# Nanobody substitutions at the surface of an RcnB family protein

The target was an RcnB family protein from Alphaproteobacteria, and the sequence used may represent one domain of it.

Target sequence: MGFYFAPGHGYYSVPRSYWNQRWYVGDYLPSIFWRYQLNDWRTYGLGYPPEGTRWVLVDNHIYLIDEYDGYIIDVIYDAWRW

Starting nanobody (VHH) sequence: EVQLVESGGGLVQAGESLRLSCAASGSLLGYLNLGWYRQPPGKQREGVAAIVIGDLLKYAESVKGRFAISKANAKNTVYLQMNSLRPEDTAVYYCKVQRIHNTYWGQGTQVTVSS

The site on the target combined a helical stretch (Arg42 to Tyr44), strand residues such as Phe5, Leu57, Ile62 and Ile76, and loops including the C-terminal segment from Ala79 to Trp82. Residues are numbered sequentially along each chain, without an antibody numbering scheme.

All structures and effects were computed, and none was measured by experiment. Each variant was built from and compared with the current lead, initially the starting nanobody.

## 1. V52W, I53Y and Y59F

Predicted binding after V52W, I53Y and Y59F was worse than that of the current lead. In the binder's CDR2, Val52 had rested against target Trp80 and Ile53 against target Tyr44 and Leu57, while Tyr59 only grazed target Trp82. The variant could not be placed reliably. Two large rings may have crowded the interface, although no substitution could be blamed individually.

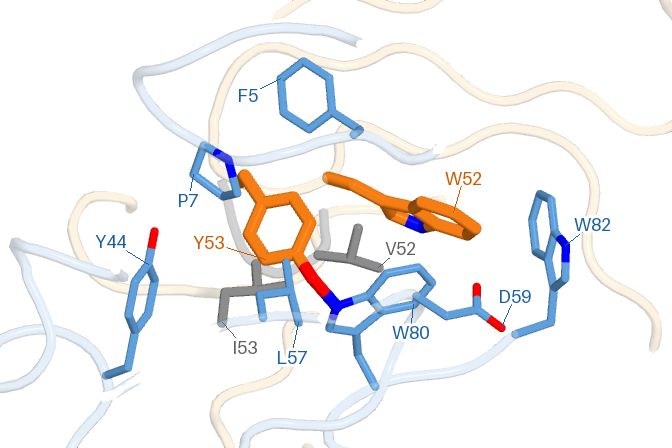
I53Y and V52W near target Tyr44, Leu57 and Trp80, with old side chains in gray, new ones in orange and target residues in blue. In every panel, a dashed line is a polar contact in that particular model; the text follows the consensus of the predictions, so the two can differ.

## 2. G54L

With G54L, modelled binding came out about equal to that of the current lead. The backbone of this CDR2 residue kept its hydrogen bond to target Tyr44, and the leucine added contacts with target Phe5, Pro7 and Leu38. There was apparently room for a side chain, but filling it brought no clear benefit.

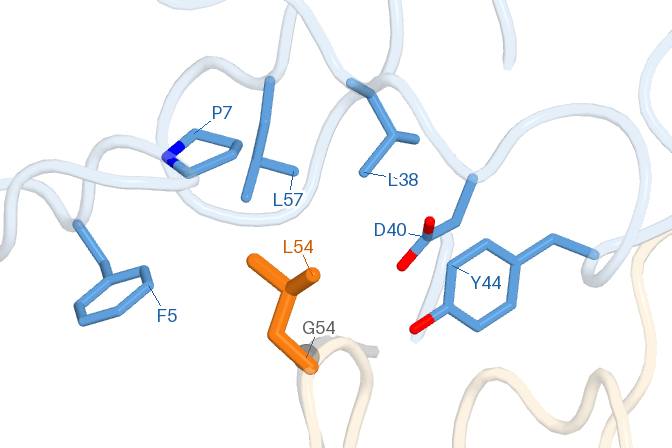
G54L beside target Phe5, Pro7, Leu38 and Tyr44.

## 3. Y31N

The binder was modified by Y31N, and its predicted affinity held steady. Both tyrosine and asparagine at this CDR1 position only brushed target Tyr44, suggesting that the ring contributed little.

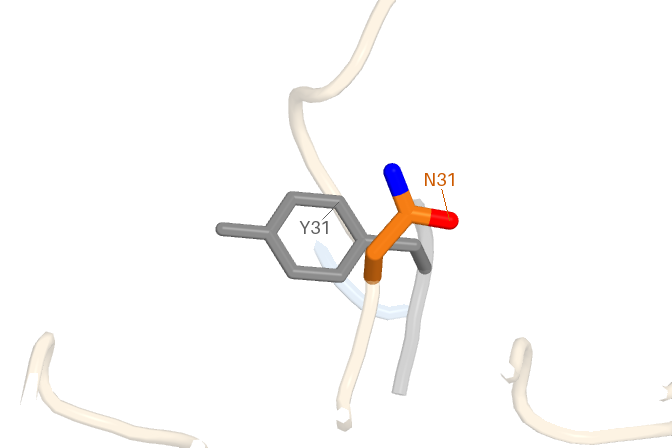
Y31N, with no target residue close enough to be drawn.

## 4. L56Q

The L56Q variant's computed affinity appeared about the same as the current lead's. Glutamine lay against target Phe5 as leucine had, so this CDR2 contact did not seem to require a fully hydrophobic side chain.

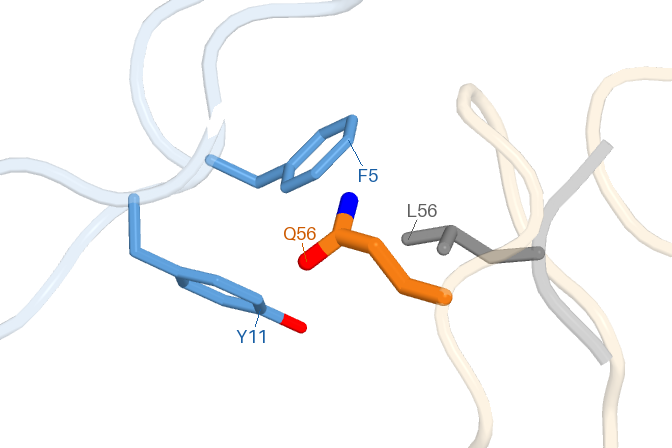
L56Q near target Phe5 and Tyr11.

## 5. L32S, A50V and K58G

Together, L32S, A50V and K58G gave a predicted regression from the current lead. Binder Leu32 in CDR1 had contacted target Ala79. In CDR2, Ala50 had met target Trp82, and Lys58 had lain against both Trp80 and Trp82. No dependable binding mode emerged. Shortening two side chains may have removed useful packing, or valine may have crowded Trp82.

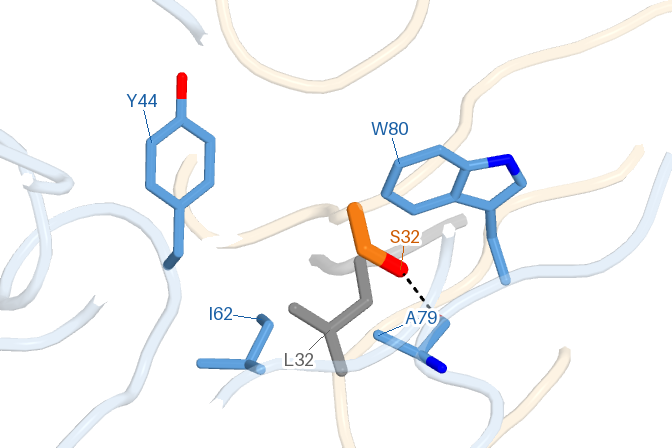
L32S near target Tyr44, Ile62, Ala79 and Trp80.

## 6. N33Q, G54L and H101R

As a result of N33Q, G54L and H101R, predicted affinity was neither gained nor lost. In CDR1, Gln33 kept the asparagine's hydrogen bond to the backbone of target Arg81, though not its contact with Trp80. Binder Leu54 reached target Phe5 and Pro7 and retained the bond to Tyr44. Neither histidine nor arginine at CDR3 position 101 engaged the target consistently.

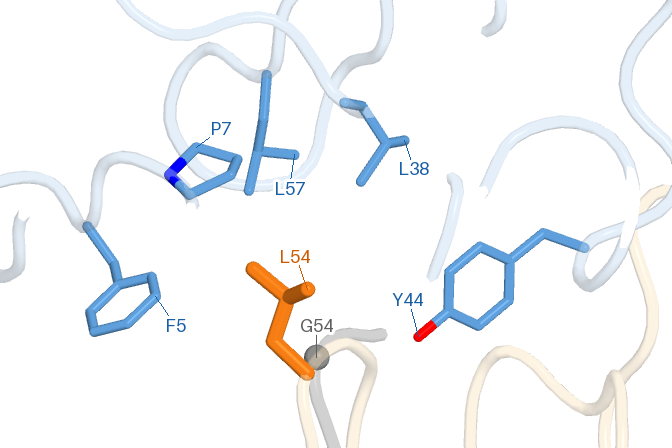
G54L beside target Phe5, Pro7, Leu38 and Tyr44.

## 7. G30Y, L32M and L56F

Modelled binding after G30Y, L32M and L56F was worse than that of the current lead. Binder Gly30 in CDR1 had skimmed target Thr43 and Tyr44, while binder Leu32 and Leu56 had met target Ala79 and Phe5, respectively. The variant's position was uncertain. A tyrosine in place of glycine may have been hard to fit beside the helix, but its effect was not isolated.

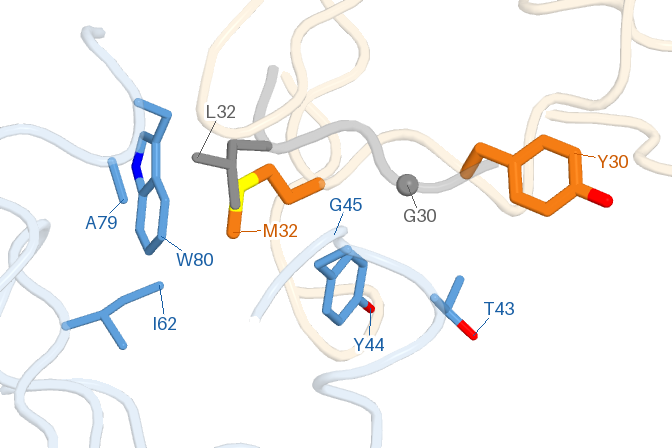
L32M and G30Y near target Thr43, Tyr44 and Ala79.

## 8. N33Q, G54L and L56I

With N33Q, G54L and L56I, predicted binding came out about equal to that of the current lead. Binder Gln33 preserved both the Trp80 contact and the Arg81 backbone bond, and Ile56 took over the contact with target Phe5. Binder Leu54 again added packing against target Phe5, Pro7 and Leu38 without evident benefit.

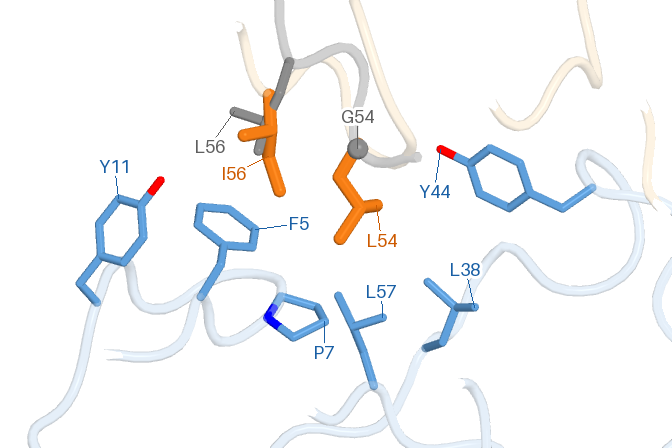
G54L and L56I near target Phe5, Pro7, Leu38 and Tyr44.

## 9. N33Q, V52I and Q98F

The binder was modified by N33Q, V52I and Q98F, and its predicted affinity rose. In CDR3, Gln98 had hydrogen-bonded to the backbone of target Ala79 and touched Trp80, whereas Phe98 packed against Ala79. Binder Gln33 and Ile52 kept their predecessors' contacts, and Ile53 newly reached target Ile62.

Better nonpolar packing may have outweighed the lost hydrogen bond. N33Q had appeared in two neutral variants, making the other substitutions likelier contributors, but neither was tested alone. All three were carried forward.

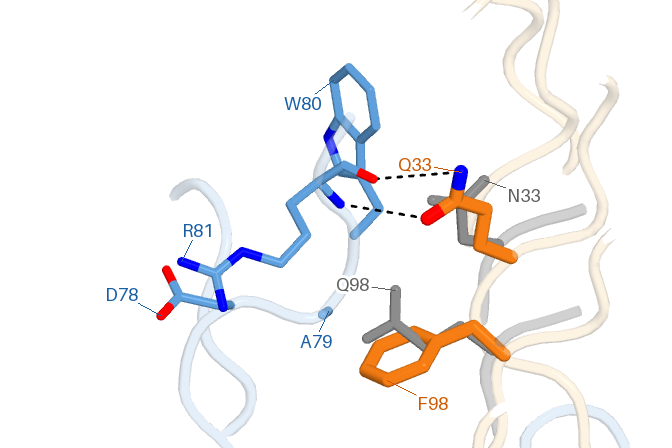
Q98F and N33Q beside target Ala79, Trp80 and Arg81.

## 10. G30I, I53K and Y59D

The variant with G30I, I53K and Y59D appeared to have far lower computed affinity than the current lead. In that lead, binder Gly30 formed a backbone-to-backbone hydrogen bond with target Thr43, and Ile53 sat among target Leu38, Tyr44, Leu57 and Ile62. Binder Tyr59 remained peripheral. The variant had no well-defined placement. Burying lysine's charge among hydrophobic residues was a plausible cause, as was disturbing the backbone at position 30.

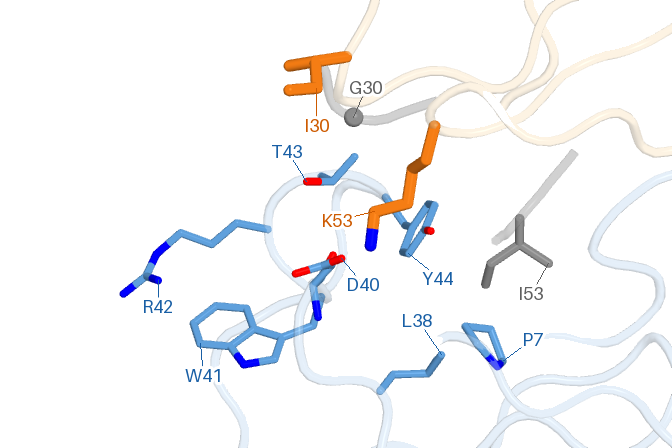
I53K and G30I, superimposed on the current lead's pose, near target Leu38, Thr43 and Tyr44.

## 11. L29F, L56R and K58R

Together, L29F, L56R and K58R gave a predicted improvement on the current lead. Each kept the same target partners: Thr43 for Phe29 in CDR1, Phe5 for Arg56, and Trp80 and Trp82 for Arg58. Binder Ile53 lost its contact with target Leu38. Arginine's flat, positively charged group can pair favorably with aromatic rings, which may have helped, although the contacts alone did not explain the gain. All three substitutions were retained.

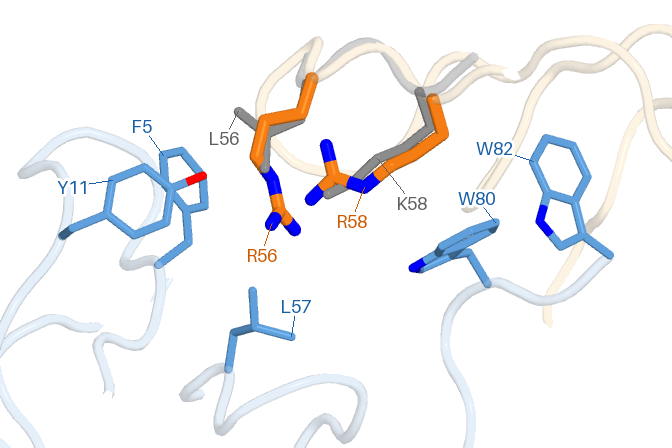
K58R and L56R near target Phe5, Tyr11, Trp80 and Trp82.

## 12. F29T, Y59T and F98W

As a result of F29T, Y59T and F98W, a large amount of predicted affinity was lost. Binder Thr29 hardly reached target Thr43, and position 59 stayed marginal to target Trp82. Binder Trp98 lay against target Trp80 and Arg81 instead of Ala79, and Ala50 lost its contact with target Trp82. The larger ring may have shifted the fit along the C-terminal segment while the smaller threonine weakened packing at the helix.

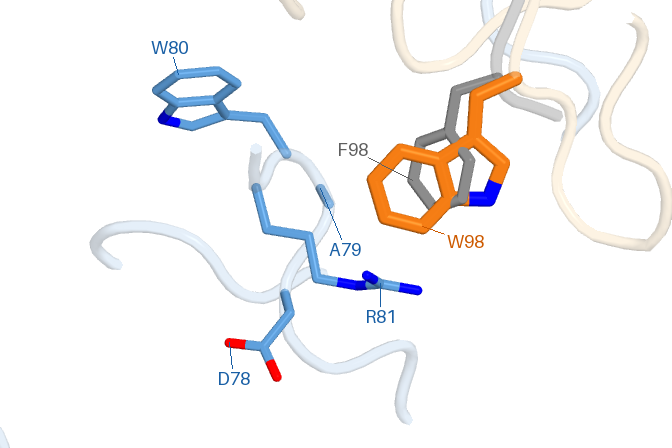
F98W beside target Ala79, Trp80 and Arg81.

## 13. I53G

Predicted binding after I53G was far worse than that of the current lead. Binder Ile53 had nestled among target Pro7, Tyr44, Leu57 and Ile62, and without its side chain no reliable complex was modelled. This single substitution suggested that Ile53 was a hydrophobic anchor, although glycine may also have loosened CDR2.

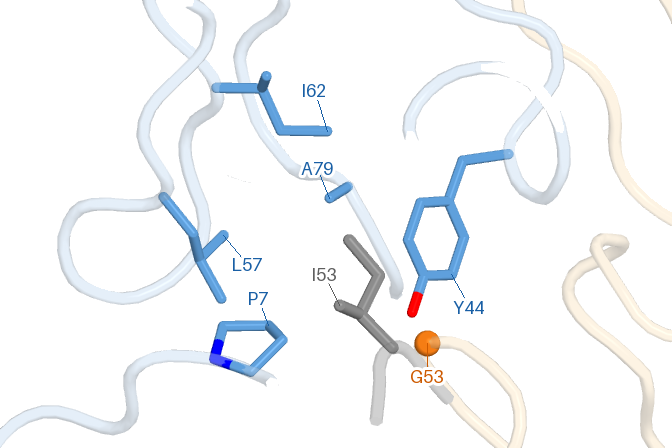
I53G, superimposed on the current lead's pose, near target Pro7, Tyr44, Leu57 and Ile62.

## 14. I52A, I53V and R56Y

With I52A, I53V and R56Y, modelled binding came out far weaker than for the current lead. The first two shortened the side chains facing target Trp80 and the hydrophobic patch around Tyr44, and the third replaced the arginine on target Phe5. The variant's placement was again unresolved. Underfilling two neighboring surfaces was a reasonable explanation, but the tyrosine could also have contributed.

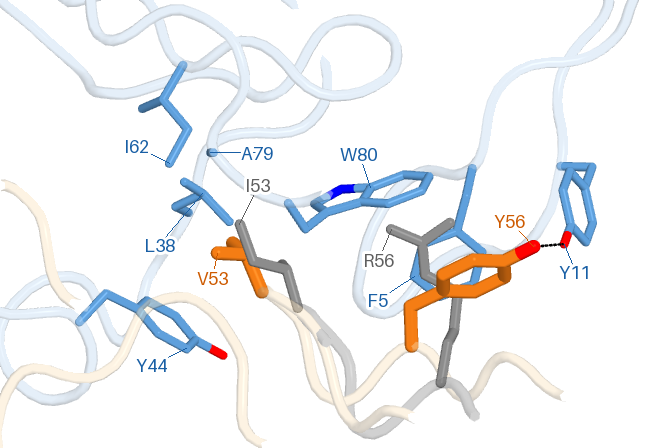
I53V and R56Y near target Phe5, Tyr11, Tyr44 and Ile62.

## 15. G54A

The binder was modified by G54A, and its computed affinity held steady. Alanine touched target Phe5 and Pro7 and preserved the backbone hydrogen bond to Tyr44. As with leucine, the extra contacts seemed to add little, and glycine was kept.

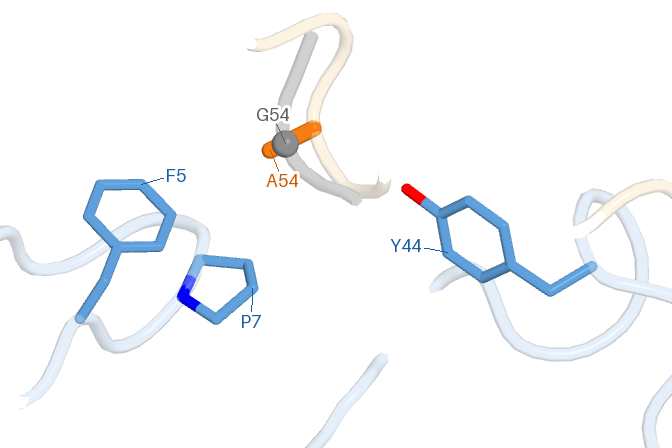
G54A beside target Phe5, Pro7 and Tyr44.

## 16. R99N

The R99N variant's predicted affinity appeared higher than the current lead's. Neither residue at this CDR3 position made a lasting target contact, and neighboring Ile100 lost its contact with target Leu46. The contacts therefore did not explain the gain, which might have arisen indirectly from loop shape or reduced positive charge. R99N was carried forward.

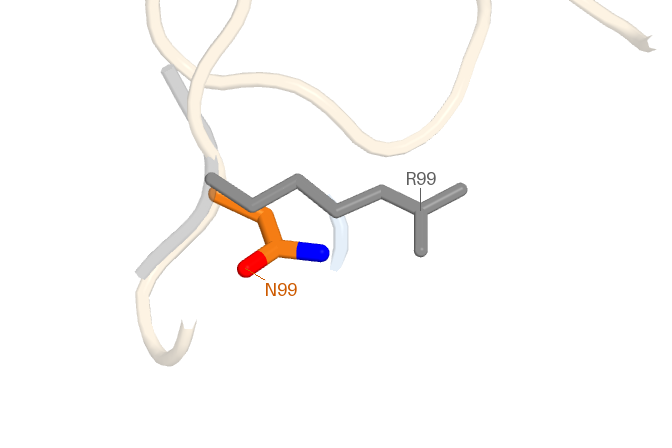
R99N, with no target residue close enough to be drawn.

## 17. Y31P, G54P and F98K

Together, Y31P, G54P and F98K gave a large predicted regression from the current lead. Binder Tyr31 had only brushed target Thr43 to Gly45, but Gly54 had bonded to Tyr44, and Phe98 now covered Ala79, Trp80 and Arg81. The variant could not be positioned with confidence. Proline restricts the backbone and lacks an amide hydrogen, so it may have distorted either loop. Lysine also removed a ring and may have brought positive charge near target Arg81.

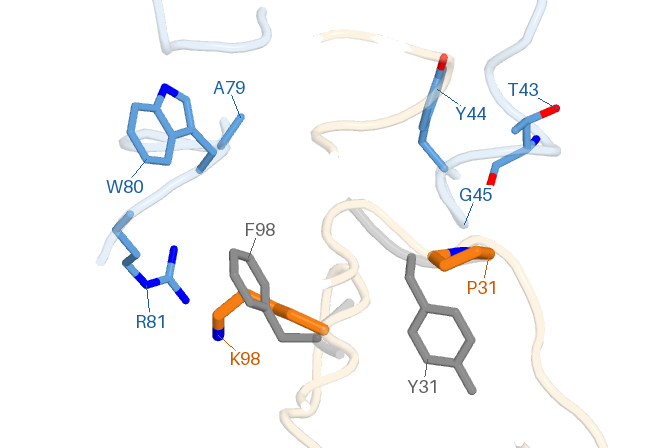
F98K and Y31P, superimposed on the current lead's pose, near target Thr43, Tyr44, Ala79 and Arg81.

## 18. R56D

As a result of R56D, predicted affinity dropped sharply. Aspartate still touched target Phe5 and added packing and a hydrogen bond with Tyr11. Binder Arg58 also bonded to Tyr11, and Leu32 met target Tyr44.

However, binder Gly30 lost its bond to target Thr43, Phe98 its contact with Arg81, and Ile100 its contact with Ile76. Binder Lys96 also came close to the like-charged target Arg81. The short, negative side chain seemed to shift the whole interface, at a cost the new hydrogen bonds did not repay.

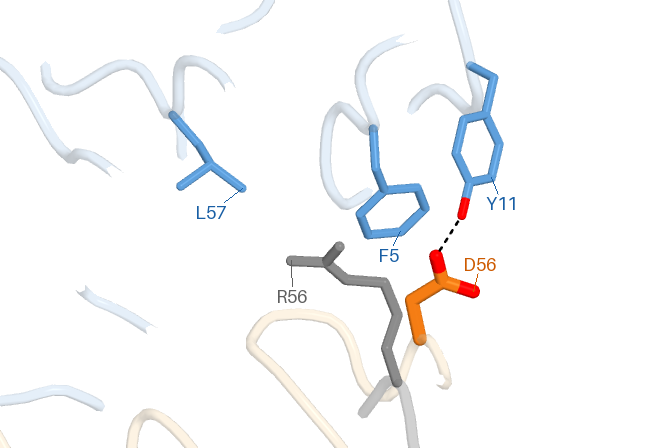
R56D near target Phe5, Tyr11 and Leu57.

## 19. G30Q, Y31R and I52W

Computed binding after G30Q, Y31R and I52W was far worse than that of the current lead. Binder Gly30 had bonded to the backbone of target Thr43, Tyr31 had been peripheral, and Ile52 had rested on target Trp80. No convincing binding mode remained. Both replacing Gly30 and placing tryptophan at position 52 had accompanied earlier losses, so crowding at either site was plausible.

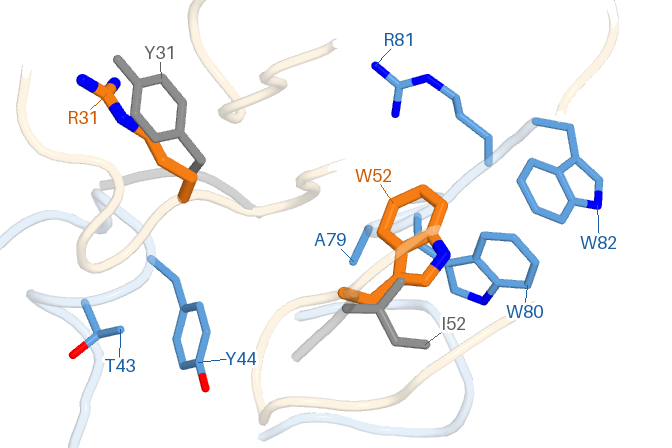
I52W and Y31R, superimposed on the current lead's pose, near target Thr43, Tyr44 and Trp80.

## The resulting design

The best design was variant 16, which carried L29F, N33Q, V52I, L56R, K58R, Q98F and R99N. Its interface was modelled with confidence, and its predicted binding was far better than that of the starting nanobody.

Final sequence: EVQLVESGGGLVQAGESLRLSCAASGSLFGYLQLGWYRQPPGKQREGVAAIIIGDRLRYAESVKGRFAISKANAKNTVYLQMNSLRPEDTAVYYCKVFNIHNTYWGQGTQVTVSS

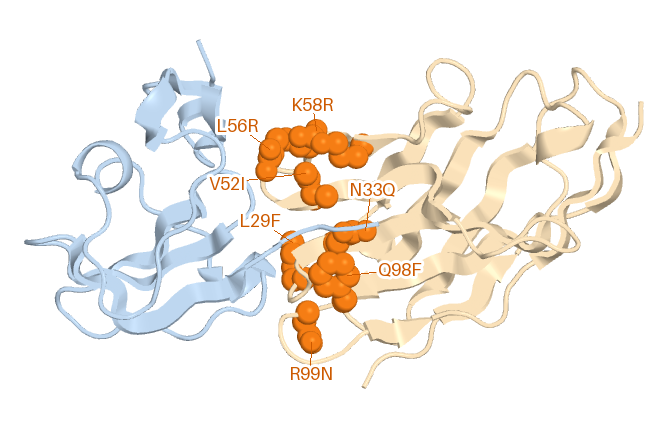
The whole final complex, with the target in pale blue, the binder in pale orange and side chains that differ from the start as orange spheres.

## What the predictions favored

The predictions favored a hydrophobic anchor at binder position 53, against target Tyr44, Leu57 and Ile62. Every variant that replaced this isoleucine fared worse, although only glycine was tested alone.

The target's C-terminal segment was best served by close packing and backbone hydrogen bonds. Binder Ile52, Arg58 and Gln33 met Trp80, while Phe98 spanned Ala79 to Arg81. Binder Ala50, Arg58 and framework Tyr37 contacted Trp82, and Gln33 and Tyr37 bonded to the Arg81 backbone. Nearby, binder Ile100 covered target Ile76.

At the target's helix, the favored design placed Phe29 against Thr43 and used the backbones of Gly30 and Gly54 for hydrogen bonds. Position 54 also accepted alanine or leucine. Against target Phe5, position 56 accepted leucine, isoleucine or glutamine, and arginine belonged to an improved combination. Asparagine was preferred to arginine at position 99, for reasons that remained unclear.

The clearest things to avoid were removing the side chain at position 53 and placing aspartate at position 56. Replacements of Gly30, Leu32 or Tyr59, tryptophan or alanine at 52, aromatic rings at 56, tryptophan or lysine at 98, and loop prolines occurred only in unfavorable combinations, so their individual costs were uncertain. Overall, the predictions favored a snug fit at the established contacts over simply adding new ones.